User: A loop tyrosine stands out at this site on the toxin-antitoxin biofilm protein TabA from Verrucomicrobiota, between a hydrophobic strand and acidic residues. How does this minibinder meet it?

Target: MAYAAEMLRPGSAAQSRIGLVGLGQTERIELAAGAFALDQAYEPKQRPDGFFESHRRYIDVQVIVAGEELMEVEDISRLTVALPYNPERDFIKYADTAVASVLRMRTGDVAIFYPEDGHMPSLYWRGSGLVRKTVVKVPVA

Starting binder: MIVKFPSGMTITILIDEDSGLVVPVFNYDPEKVSPEIFDKDVAEIMEYVEKERKRLKEERKKREQ

The two are predicted to dock like this:
């Protein structure tokens, strides 16, 4: 959680660093204890371009540094696998569902997703534009 | 569910009792909450989240047997 707090502190080195990430780019930052961060800048996508995903080796700590987006969440037991687990990317892709729960994420919001939490992040919310987000990947014990 | 801490921090927890989904969303304002208080409050909530996830998953398992 220390990196998440640093990302949200005005004037911090971490916040300045993500401010320089180019649109559509991701910067990987190694952290202690096998954790790492993915600093991202993007414009949210329309829902039809989104997909549900989950991860097996890491917990996601998703930190909205600037902007806002929607995320949909559903337990993976309720999702149908579309692409099986990819160990290189630590990633499973799921078929769409109409019944997932919706989170509105604004600047300063931090969501925590466990491996069982299937999620479709980075969705357009009315009036949203550029999003700067870091995803801290914390190893599952 | 909405949890309010003495520090003034609020936390929204998404709960689906049927599937056992429990997802916390914290709002951190470093002007109002110190990193130490934030870490303490997060740890407390994650203890609750893990306990509640386990309880709900066990209840679902019983229903589906």
């Amino acid at each position: 959680m220390a990196y998440a707090a640093e990302m949200l502190r005005p004037g911090s080195a971490a916040q300045s660093r993500i401010g320089l990430v180019g649109l559509g780019q991701t910067e990987r930052i190694e952290l202690a204890a096998g954790a790492f961060a993915l600093d991202q800048a993007y414009e949210p996508k329309q829902r039809p371009d989104g997909f549900f995903e989950s991860h097996r080796r890491y917990i996601d700590v998703q930190v909205i540094v600037a902007g806002e987006e929607l995320m949909e969440v559903e337990d993976i037991s309720r999702l149908t696998v579309a692409l099986p687990y990819n160990p290189e990317r630590d990633f499973i892709k799921y078929a769409d569902t109409a019944v997932a729960s919706v989170l509105r994420m604004r600047t300063g919001d931090v969501a925590i997703f466990y491996p069982e939490d299937g999620h479709m992040p980075s969705l357009y919310w009315r009036g949203s534009g550029l999003v700067r987000k870091t995803v801290v990947k914390v190893p599952v014990a | 569910m909405i949890v309010k801490f003495p520090s003034g921090m609020t936390i929204t927890i998404l709960i689906d009792e049927d599937s056992g989904l429990v997802v916390p969303v914290f709002n951190y304002d470093p002007e109002k909450v110190s990193p130490e208080i934030f870490d303490k409050d997060v740890a407390e909530i994650m203890e609750y989240v893990e306990k509640e996830r386990k309880r709900l998953k066990e209840e679902r398992k019983k229903r589906e047997q």

Model: All structures here are predictions, and every verdict on binding is computed from them rather than measured. The binder's helix covers that tyrosine, target Y114, with M46, E50 and R53. Its third strand pairs with the target's backbone at V110 and I112, while binder S19 and L21 lie against the target's stretch from V73 to R78. Each round is compared with the parent sequence, the best design so far.

User: What does L21Y do to the binder?

Model: It is predicted to be severely damaging. The third-strand leucine rests against target V73, E74 and D117, and with tyrosine no reliable binding arrangement emerges. The larger ring may not fit there.

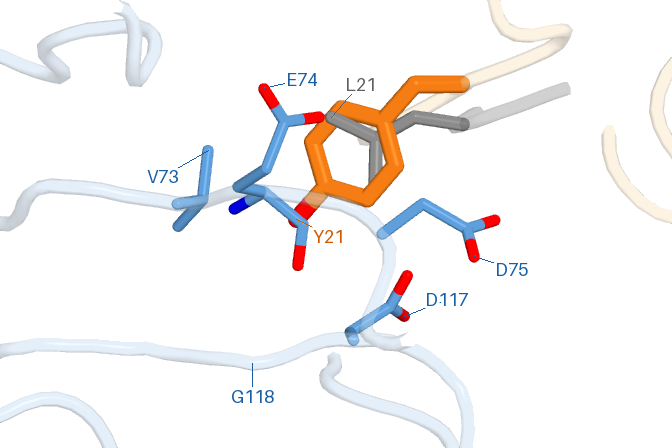
L21Y near target V73, E74 and D117, with the old side chain gray, the new one orange and target residues blue. Dashes in these pictures mark polar contacts in a single prediction; the text goes by what most predictions agree on, which may be fewer bonds.

User: And E50M, in the helix?

Model: This mutation is predicted to be damaging. Methionine still lies against target Y114 but loses glutamate's hydrogen bond to it. A new salt bridge from binder R53 to target D117 apparently does not compensate.

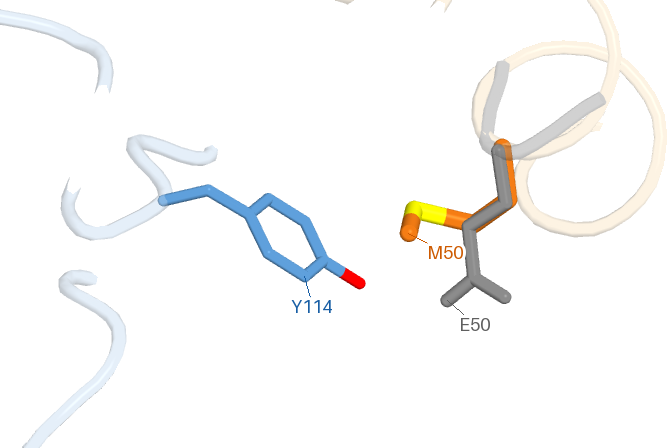
E50M beside target Y114.

User: What about F38Y?

Model: Tyrosine is predicted to be tolerated, leaving things about level, so the parent sequence stays. This helix phenylalanine touches target M1 and A5, and the hydroxyl-bearing ring keeps the contact with A5.

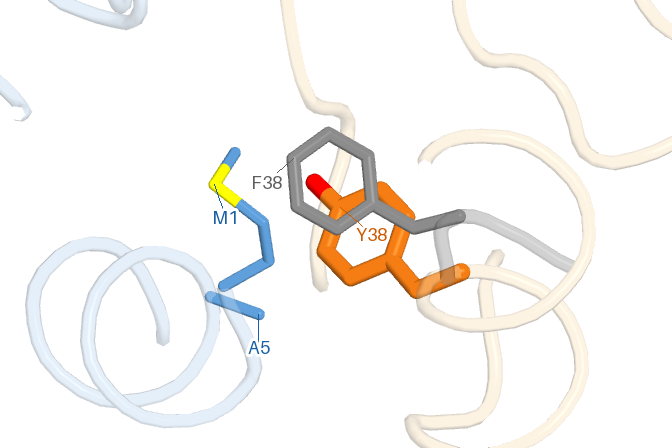
F38Y with target M1 and A5.

User: How does E31M fare?

Model: It is predicted to be tolerated, with no real change, and is not kept. The loop glutamate only grazes target P10 and methionine finds no lasting partner, so little seems to be at stake.

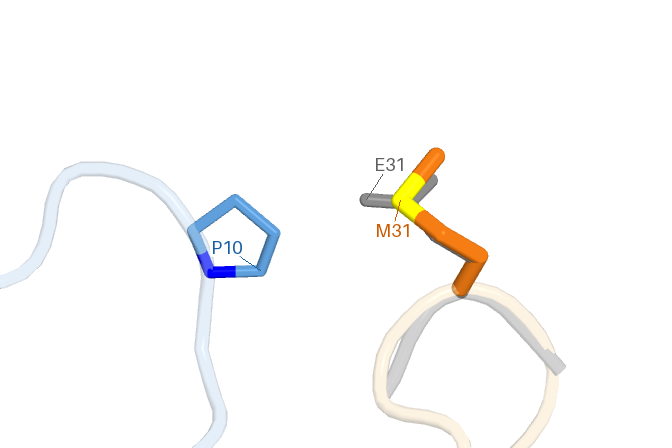
E31M near target P10.

User: What happens with R53V?

Model: The swap is predicted to be very damaging. Arginine reaches from the helix to lie on target Y114 and form a salt bridge with E116. Valine has neither the length nor the charge, which may be why the binder can no longer be placed with confidence.

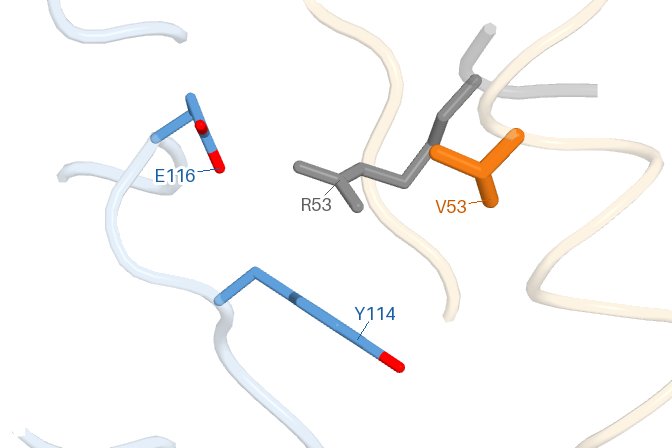
R53V laid onto the earlier design's pose, with target Y114 and E116.

User: And S19E?

Model: Glutamate here is predicted to be strongly damaging. The small loop serine sits against target D75 and R78, whereas the variant has no dependable pose. Added bulk or repulsion from D75 could be responsible.

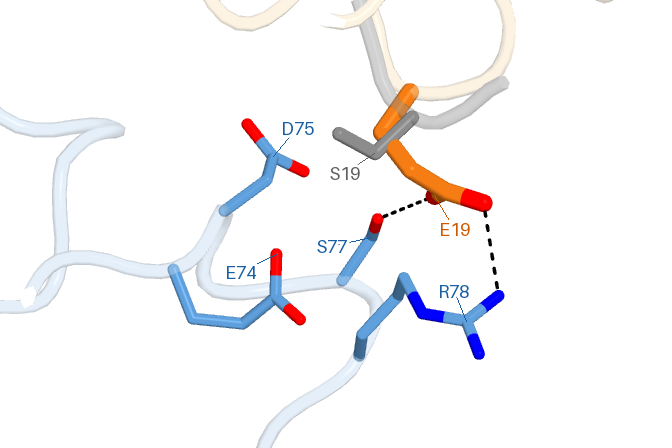
S19E among target E74, D75, S77 and R78.

User: What does F26Y do?

Model: It is predicted to be severely damaging. Binder F26 pairs its backbone with target V110 and lays its ring on V110 and I112. With tyrosine the complex becomes uncertain, perhaps because a polar hydroxyl is costly to bury on this hydrophobic patch.

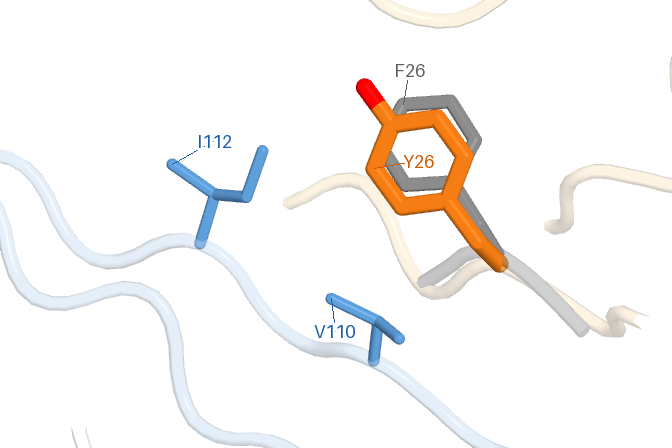
F26Y against target V110 and I112.

User: And F26S, at the same position?

Model: Serine too is predicted to be highly damaging, and gives no convincing pose. It could in principle make the same backbone hydrogen bond, which suggests that the ring's cover of target V110 and I112 matters.

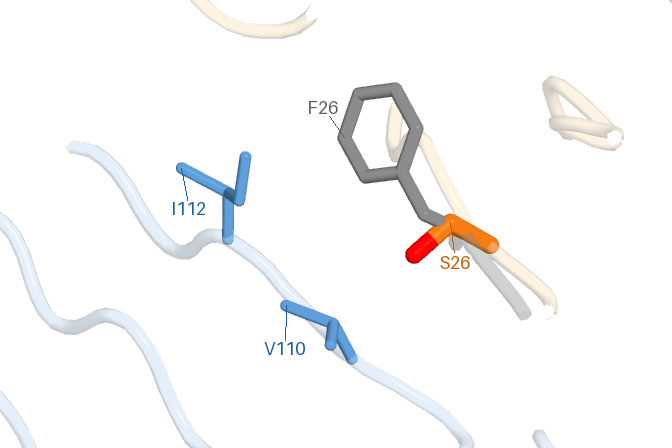
F26S with target V110 and I112.

User: How about L21R?

Model: Arginine is predicted to be very damaging. Although leucine's target neighbours E74 and D117 are acidic, the positive side chain yields no trustworthy complex. As with tyrosine, a compact hydrophobic fit beside target V73 may be what is missing.

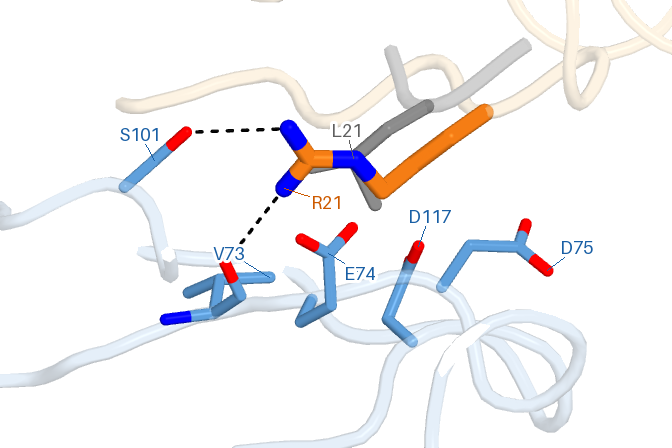
L21R near target V73, E74, D75 and D117.

User: What comes of D39I?

Model: This mutation is predicted to be advantageous, and it joins the parent sequence. The helix aspartate only brushes target M1 and A2, while isoleucine settles against both. A hydrocarbon side chain probably suits these nonpolar residues better than a charged one.

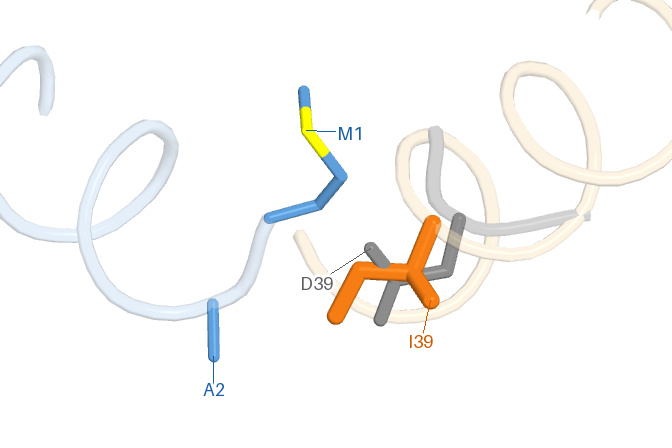
D39I beside target M1 and A2.

User: And S19H?

Model: It is predicted to be severely damaging. Serine's contacts with target D75 and R78 give way to an unreliable pose. Since both histidine and glutamate fare so poorly, size is a likelier shared cause than negative charge.

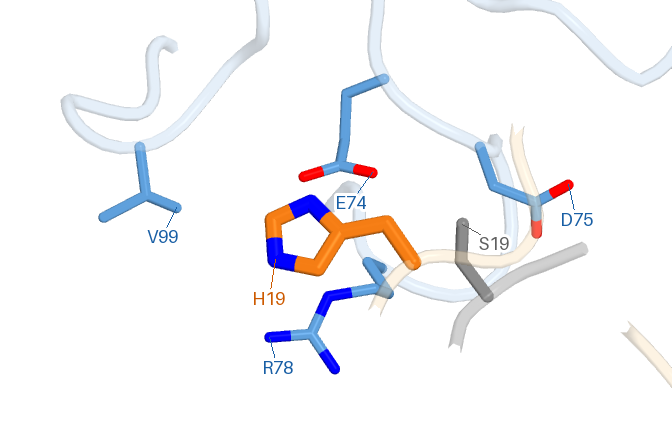
S19H near target E74, D75 and R78.

User: What does R53K do?

Model: Lysine is predicted to be advantageous and is carried forward with D39I. It keeps the contact with target Y114 and the salt bridge to E116, while also lying against E116 and bridging to D117. Unlike valine, it retains reach and charge, which seem to suit this acidic corner. Elsewhere, binder V49 replaces M46 against target Y114, and binder S19 and L21 lose touch with target D75 and D117, respectively.

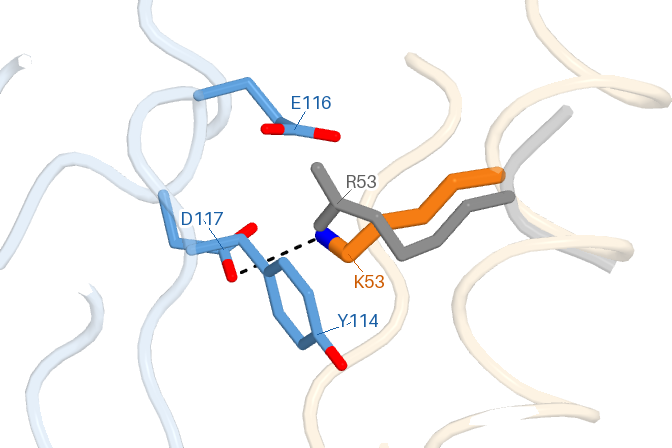
R53K with target Y114, E116 and D117.

User: How does P24L turn out?

Model: It is predicted to be damaging. Either third-strand residue touches target I112 and shares a backbone hydrogen bond with it, so the local contacts do not explain the result. Farther off, binder N27 gains contacts with target T107 and G108, while binder L14 leaves target S101 and L103, and binder V25 leaves target D109.

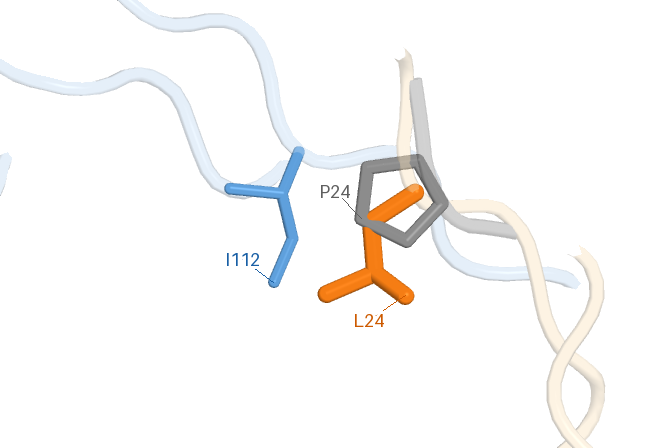
P24L beside target I112.

User: What about L21Y on the current parent sequence?

Model: Again it is predicted to be severely damaging. Leucine now rests on target V73 and E74, and tyrosine still leaves the binder's placement in doubt. The helix mutations do not appear to make this position more forgiving.

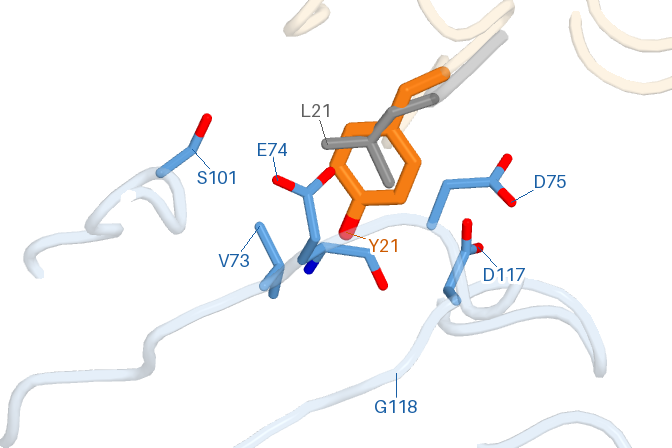
L21Y among target V73, E74, D75 and D117.

User: And F38I?

Model: Isoleucine is predicted to be strongly damaging. It loses target M1 and hardly reaches A5. Binder Y28 also loses its backbone hydrogen bond to target G108, though binder P30 gains contact with target L8. Given that tyrosine is tolerated, the position seems to need an aromatic ring's reach.

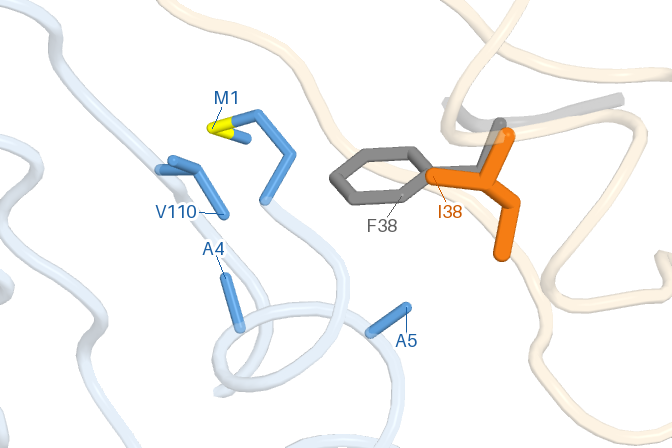
F38I near target M1, A4, A5 and V110.

User: What happens with M9F, in the second strand?

Model: It is predicted to be advantageous and enters the parent sequence. Neither side chain makes lasting contact with the target, so any effect is presumably indirect, perhaps through the binder's own fold. Binder S19 regains target D75, and binder N27 touches target G108 and hydrogen-bonds to the backbone of T107, while binder L14 and V25 lose contacts. Much the same shifts accompany P24L, so they do not account for the gain.

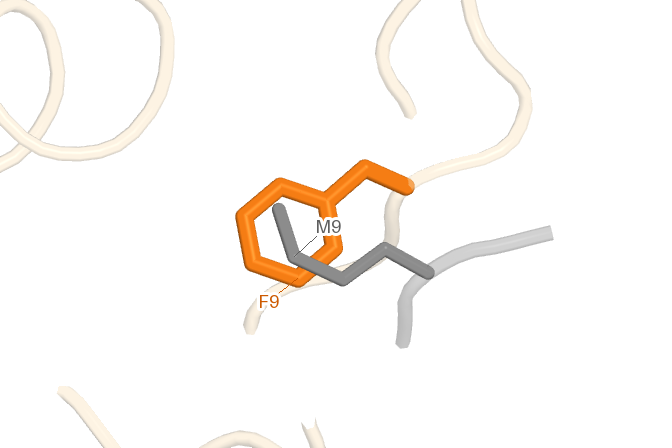
M9F, with no target residue close enough to be drawn.

User: How about F26D?

Model: Aspartate is predicted to be very damaging, with no credible pose. It puts a charge where the ring covers target V110 and I112. Together with tyrosine and serine, it points to a need for a large, wholly nonpolar side chain.

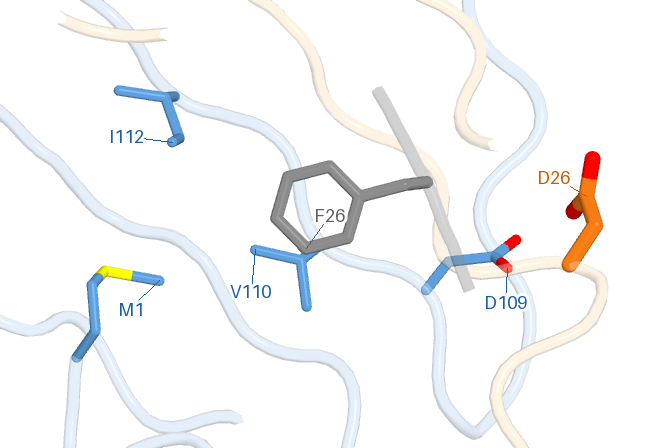
F26D laid onto the earlier design's pose, with target M1, D109, V110 and I112.

User: And E50D?

Model: The shorter acid is predicted to be tolerated, about even with the parent sequence, and is not adopted. It loses the hydrogen bond to target Y114 and only skims the ring, and binder K53 stops lying against target E116. Meanwhile binder F38 gains target A4, and binder M46 gains target I59. The hydrogen bond thus looks dispensable, and methionine's drawback may instead be its lack of charge or polarity.

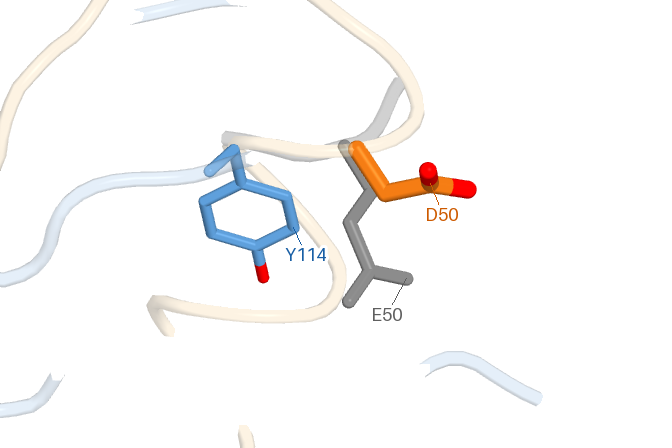
E50D beside target Y114.

User: Which design comes out best overall?

Model: The one carrying M9F, D39I and R53K, which is predicted to bind far better than the start and has a confidently modelled interface: MIVKFPSGFTITILIDEDSGLVVPVFNYDPEKVSPEIFIKDVAEIMEYVEKEKKRLKEERKKREQ

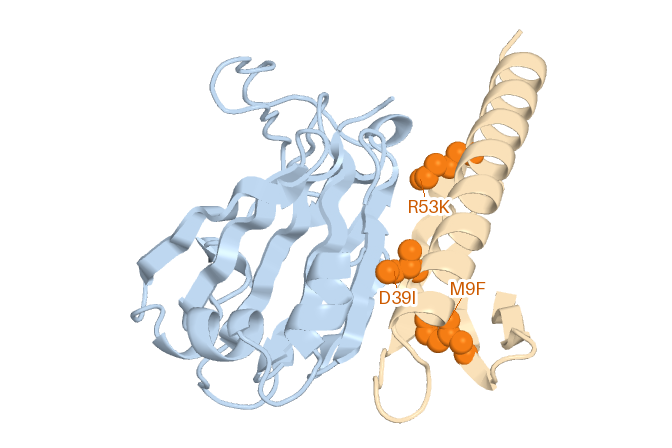
The whole final complex, with the target pale blue, the binder pale orange and the side chains that differ from the start as orange spheres.

User: What does this target want from a binder?

Model: The predictions favor backbone pairing from binder P24, F26 and Y28 to target I112, V110 and G108, with phenylalanine covering the hydrophobic strand. Along the binder's helix, they favor an aromatic ring at 38 and a hydrophobic residue at 39 against the target's N-terminal end, an acid at 50 near target Y114, and a long positive side chain at 53, preferably lysine, facing target E116 and D117. Phenylalanine at binder position 9 is favored without direct contact, and position 31 appears permissive.

They also favor keeping the binder's small serine at 19 and compact leucine at 21. The things to avoid are bulkier residues at those two positions, leucine in place of proline at 24, polar groups at 26, methionine at 50, and short, branched side chains at 38 or 53.